# Nanobody variants against the transcriptional regulator TrmB

The target is the sugar-specific transcriptional regulator TrmB from Nitrososphaerota, or possibly one domain of it. The site is largely helical, with loop residues also taking part.

Target sequence: MEKSLLIQYLGDTPKLRIIDFFLENRSDYSKKEIIENTGISKTTFYKVWDDLVQFGIVKETRKYGMAQLYTLDESNPVIKKFMALDAELAKQAMKKATNKLAVAS

Starting nanobody (VHH): QVQLVESGGGLVQAGGSLRLSCAASRNIPGFPISAWFRRAPGKEREFVAAIYTRSGYAYYADSVKGRFTISRDHAKNTVSLQMNSLRPEDTAVYYCAIARTFRLLFLPEGYDYWGQGTRVTVSA

Structure prediction before any mutation:
Amino acid sequence: MEKSLLIQYLGDTPKLRIIDFFLENRSDYSKKEIIENTGISKTTFYKVWDDLVQFGIVKETRKYGMAQLYTLDESNPVIKKFMALDAELAKQAMKKATNKLAVAS
Amino acid sequence: QVQLVESGGGLVQAGGSLRLSCAASRNIPGFPISAWFRRAPGKEREFVAAIYTRSGYAYYADSVKGRFTISRDHAKNTVSLQMNSLRPEDTAVYYCAIARTFRLLFLPEGYDYWGQGTRVTVSA
Repeated sequence: MEKSLLIQYLGDTPKLRIIDFFLENRSDYSKKEIIENTGISKTTFYKVWDDLVQFGIVKETRKYGMAQLYTLDESNPVIKKFMALDAELAKQAMKKATNKLAVAS
Repeated sequence: QVQLVESGGGLVQAGGSLRLSCAASRNIPGFPISAWFRRAPGKEREFVAAIYTRSGYAYYADSVKGRFTISRDHAKNTVSLQMNSLRPEDTAVYYCAIARTFRLLFLPEGYDYWGQGTRVTVSA
């Protein structure tokens, strides 16, 4: 059980869990696969899915069999900001790890 | 069990370049940090560089900033260290390592998996 820095910092919400899944898994997936991998109940998933589509967070990619696949819309400025936030959290975590006190001794 | 294999070491003249690669035996999506350490003769392992693999953010030891570049190849699931402007003091065995957390990033104890190392020798 490893939570990303993004989830640790902002909290574990259904919308953020879906975004975080795609940041870790840079491919496209069916809704069923997203539900299975995020552990979000079907009811909760569909409540938040309309928001993700409305804000252009996810986009359709292709069909595989009868299933529509989706991914993050990385051209969306909102997604670019999430990616930048994720990177900044990593930067700050790395700076903490190189604590100046360790250098002074 | 994950196995890490370094390659690309060798002998090079001062001012030269080498590119090291680290391959994992399988994909490790739960390990957000890949790093390089080095051990010079008679010394402890020291931190060289790390990368947060999902964002590509990299951090470098002061001694290598501007000369070394850590990068990830998503297609090959590999991490590389491009070493330019090499100096005799860069002579060491170079190790790749993988960690789950950002704690103890510059200490070997913070890393869960290690390669066997690849030797880099920089002649004057």

Numbering runs sequentially along each chain, not by an antibody scheme. On the target, the site takes in the N-terminus up to L6, several residues between D20 and R26, and a helical surface from D86 to T98.

All structures and outcomes are computed, not measured, and reflect how a structure prediction model rates each variant's interface. Each variant is made from and compared with the current lead, which is initially the starting nanobody.

## L105K

L105K, in CDR3, is predicted to weaken binding and is not kept. The leucine lies against target M94 and A97, whereas with lysine the model cannot place the nanobody reliably. This nonpolar patch probably offers nothing to offset the cost of burying a charge.

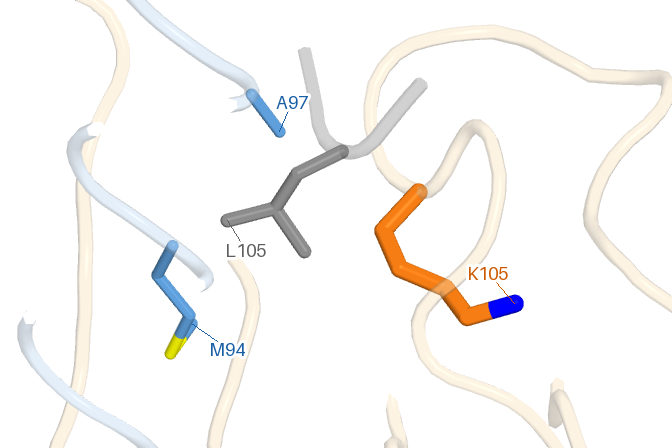
L105K beside target M94 and A97, with the old side chain in gray, the new one in orange and target residues in blue. These views use one predicted model apiece and draw its polar contacts as dashes; the description keeps to bonds found in a majority of the models.

## F106L

F106L outperforms the starting design in silico and becomes the current lead. At this CDR3 position, phenylalanine touches target A97 and T98, while leucine keeps only T98. A smaller side chain may sit more comfortably against the helix, though the contacts alone do not explain the gain.

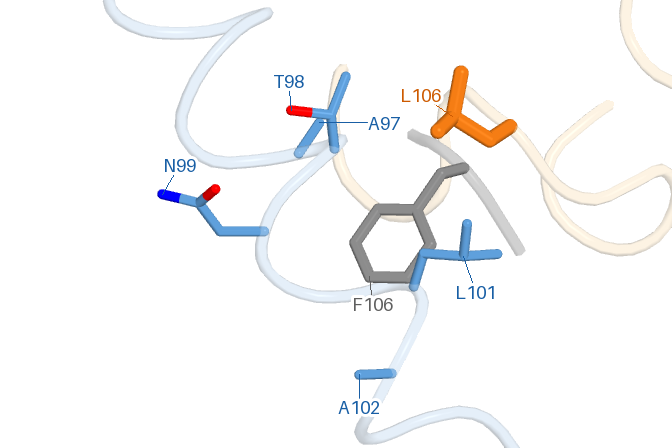
F106L with target A97, T98 and their neighbors.

## Y52L

The CDR2 replacement Y52L scores below the current lead, so tyrosine stays. Leucine preserves the contact with target A90 and adds M94, which leaves the loss without an obvious cause. One possibility is the missing hydroxyl, which hydrogen-bonds to target D86 in some models, including the starting one.

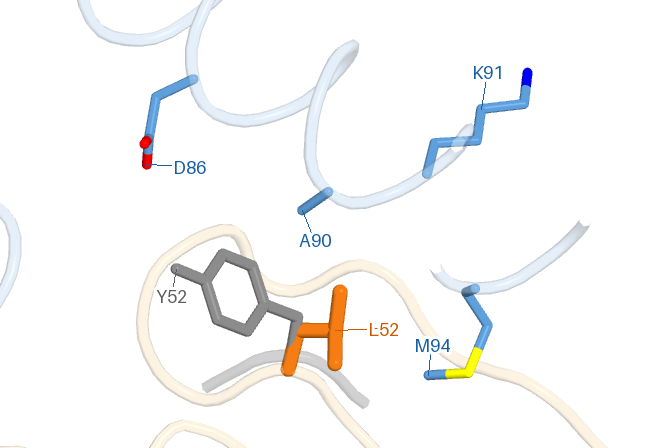
Y52L near target D86, A90, K91 and M94.

## L106Q

L106Q comes out about level in the prediction, and leucine is retained. Both side chains rest against target T98, suggesting that this position is exposed enough to accept a polar amide.

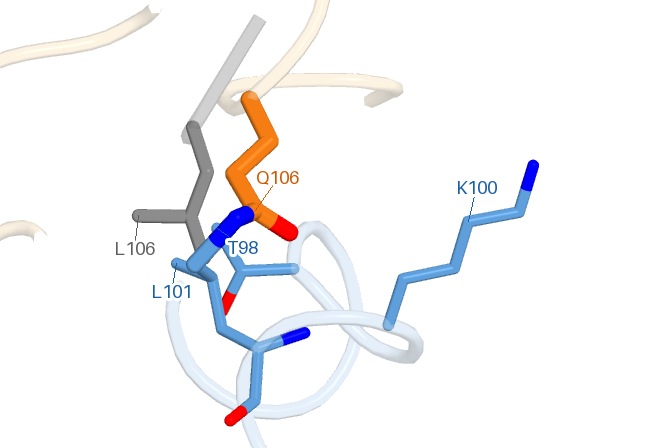
L106Q with target T98, K100 and L101.

## G30Y

In CDR1, G30Y leaves predicted binding essentially unchanged and is not adopted. Glycine only grazes target M1 and E24. Tyrosine settles against target S4 and E24, but binder L105 loses touch with target A97, so the gain and loss may cancel.

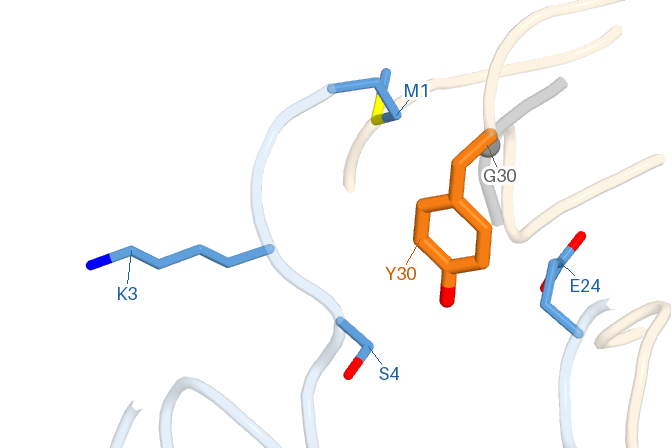
G30Y among target M1, K3, S4 and E24.

## R103E

R103E is expected to enhance affinity greatly and joins F106L in the current lead. The CDR3 arginine only brushes target A97 and K100, and glutamate has no stable partner at all. Elsewhere, binder R100 picks up a contact with target E2. Direct contacts hardly account for so large an effect. Reversing the charge plausibly relieves repulsion from target K100, or helps the loop take a more suitable shape.

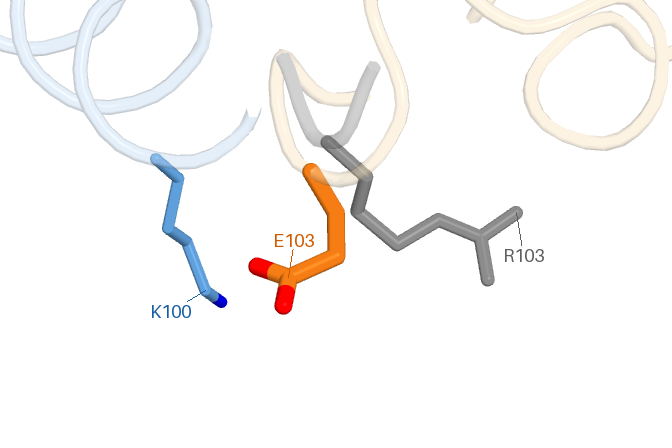
R103E and target K100.

## F31Y

F31Y scores about the same as the current lead, which keeps its phenylalanine. Either ring at this CDR1 position only skims target E24, and the added hydroxyl finds no new partner on the target.

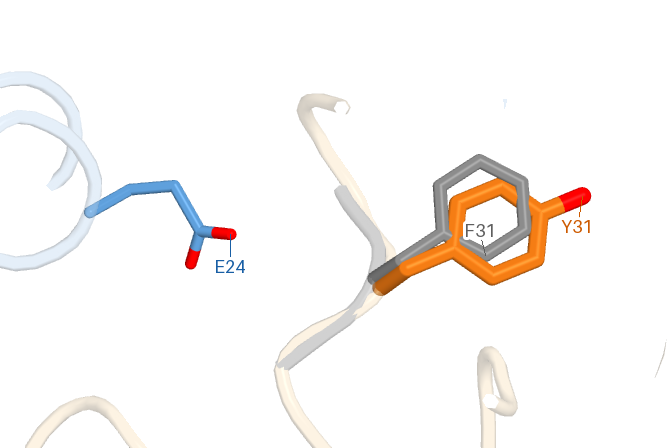
F31Y near target E24.

## P29G

The prediction is largely indifferent to P29G, and it is not carried forward. Proline and glycine both sit at the fringe of target E24 and N25, although the variant loses the contact between binder R100 and target E2. Proline's rigidity appears unnecessary at this point in CDR1.

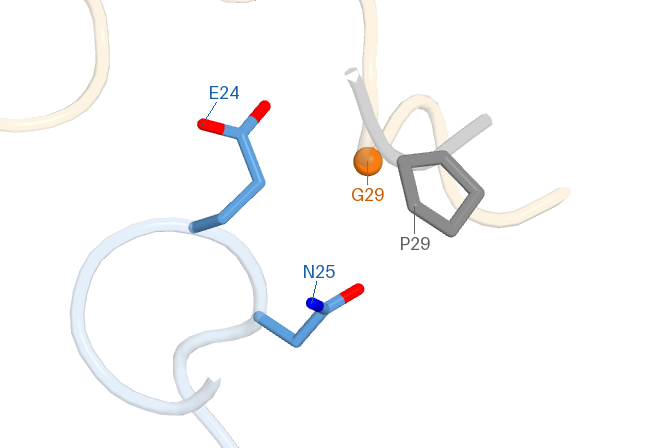
P29G beside target E24 and N25.

## R54F

R54F falls far behind in the prediction and is dropped. This CDR2 arginine forms salt bridges with target D20, E24 and D86. Phenylalanine preserves the packing against target L23 and E24 and the backbone hydrogen bond to R26, and also lies against K3, S4 and D20. Binder Y52 and S55 even gain hydrogen bonds. The salt bridges vanish, however, and the added contacts apparently cannot stand in for a positive charge within an acidic cluster.

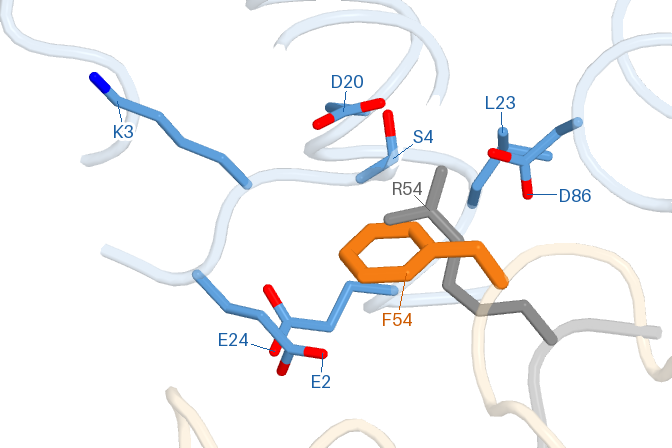
R54F with target residues including D20, L23, E24 and D86.

## G30P

G30P is predicted to weaken binding sharply, so glycine remains. In the current lead, its backbone hydrogen-bonds to target E24. Proline merely rests against E24, and the hydrogen bond from binder N27 to target N25 also disappears. Since tyrosine is tolerated here in an earlier lead, the likely problem is proline's restricted backbone and missing amide hydrogen, more than its size.

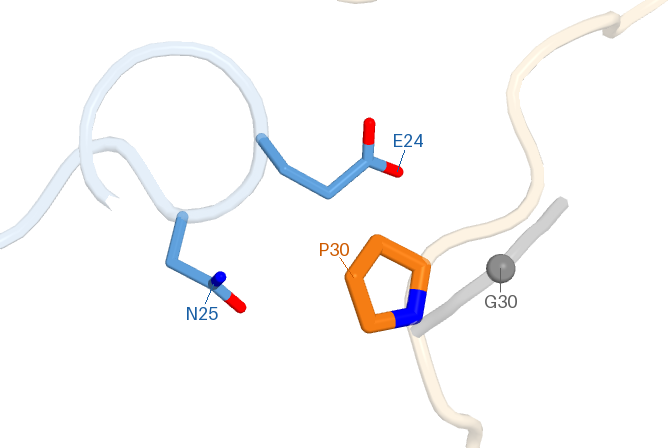
G30P near target E24 and N25, with the old binder superimposed on the new pose.

## F102M

F102M underperforms in silico and is set aside. The CDR3 phenylalanine spans target L5, A90, A93 and M94, while methionine reaches only A93 and M94. CDR2 gains some packing, but binder N27, G30 and Y52 lose hydrogen bonds to the target. The broad ring may both fill this hydrophobic patch and steady the overall pose.

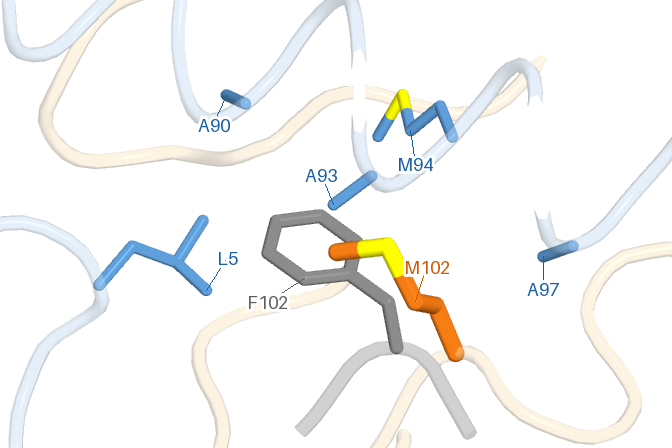
F102M against target L5, A90, A93, M94 and A97.

## Y57M

Y57M comes out ahead in the prediction, making the current lead F106L+R103E+Y57M. At this CDR2 position, methionine retains tyrosine's contacts with target K91 and M94 and adds A90. Binder Y59 now reaches target M94 too. A flexible nonpolar chain probably follows the helix surface more closely than the ring does.

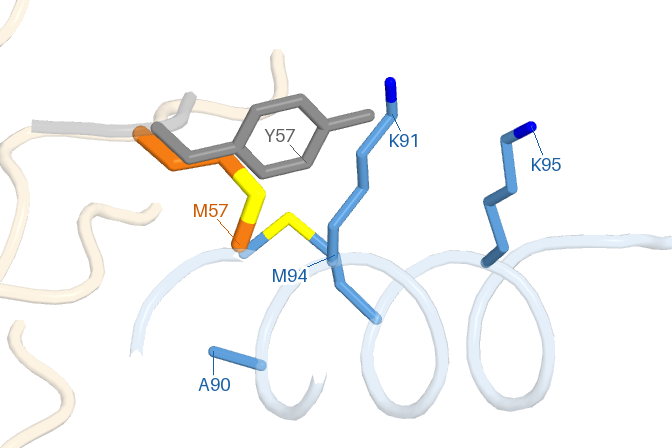
Y57M with target A90, K91, M94 and K95.

## M57K

M57K is expected to reduce affinity, and methionine is kept. Lysine leaves target A90, K91 and M94 for A87, and binder Y59 loses its contact with M94. Flexibility alone seems insufficient: a positive charge likely fits poorly on a nonpolar surface next to target K91.

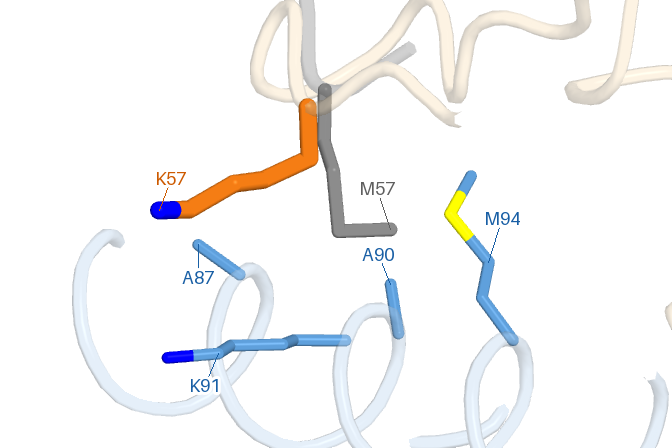
M57K near target A87, A90, K91 and M94.

## F31Y on F106L+R103E+Y57M

On this background, F31Y again makes no appreciable difference to predicted binding and is left out. Both residues remain marginal to target E24, consistent with a peripheral position.

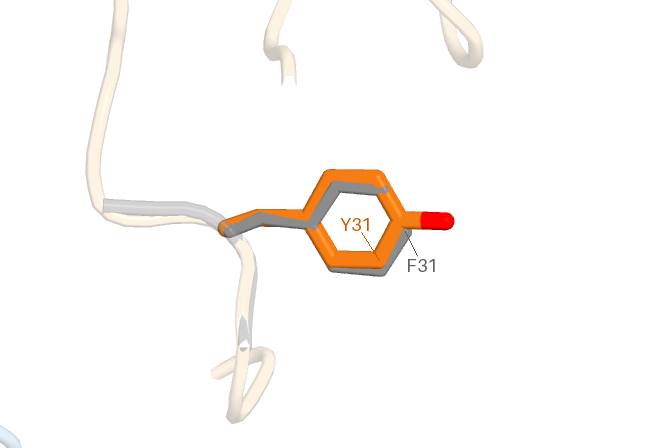
F31Y, with no target residue close enough to be drawn.

## L105H

L105H scores far below the current lead and is discarded. Leucine contacts target M94, while the histidine variant yields no dependable pose from which to read contacts. Together with L105K, this suggests a need for a nonpolar side chain here.

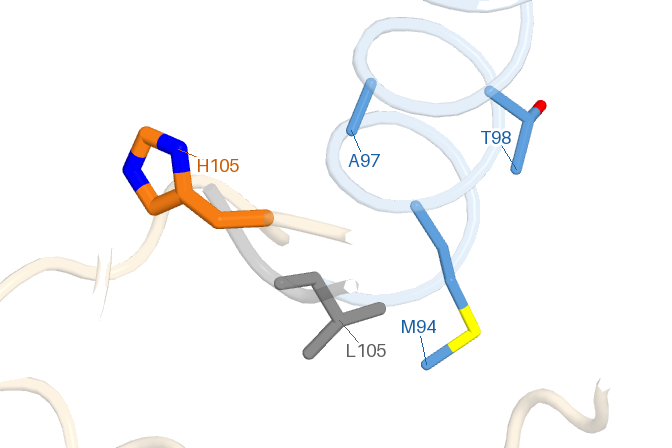
L105H beside target M94, A97 and T98.

## F102L

F102L comes out behind in the prediction, so phenylalanine stays. Leucine holds on to target A90, A93 and M94 but, like methionine, misses L5. Hydrophobicity is probably not enough without the ring's reach toward the target's N-terminus.

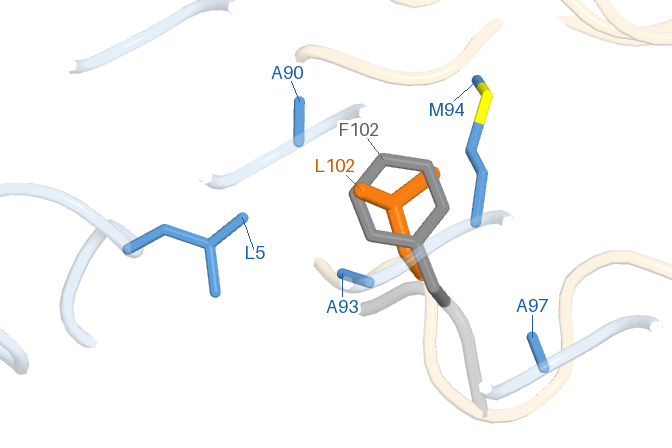
F102L against target L5, A90, A93, M94 and A97.

## F106L+R103E+Y57M

The best design of the series carries F106L+R103E+Y57M. It far outperforms the starting nanobody in silico, and its interface is modelled with confidence.

Final sequence: QVQLVESGGGLVQAGGSLRLSCAASRNIPGFPISAWFRRAPGKEREFVAAIYTRSGMAYYADSVKGRFTISRDHAKNTVSLQMNSLRPEDTAVYYCAIARTFELLLLPEGYDYWGQGTRVTVSA

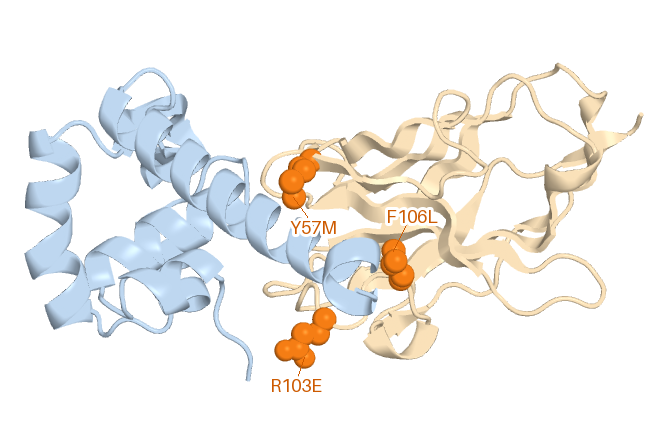
The final complex, with the target in pale blue, the binder in pale orange and the side chains of F106L+R103E+Y57M as orange spheres.

## What the predictions favor

The modelled interface rests mainly on CDR2 and CDR3. The predictions favor arginine at binder position 54, facing the target's acidic D20, E24 and D86, with tyrosine at 52 to hydrogen-bond to D86. Around target M94 they favor nonpolar binder side chains of particular shapes: phenylalanine at 102, leucine at 105 and methionine at 57, supported by Y59.

Toward the edge of the binder's interface, glutamate is much preferred to arginine at 103, and position 106 does well with leucine or glutamine. The replacements tried at 29 and 31 matter little. The predictions argue against trading the charge at 54 for an aromatic ring, placing lysine at 57 or a polar residue at 105, giving up the ring at 52 or 102, and constraining position 30 with proline.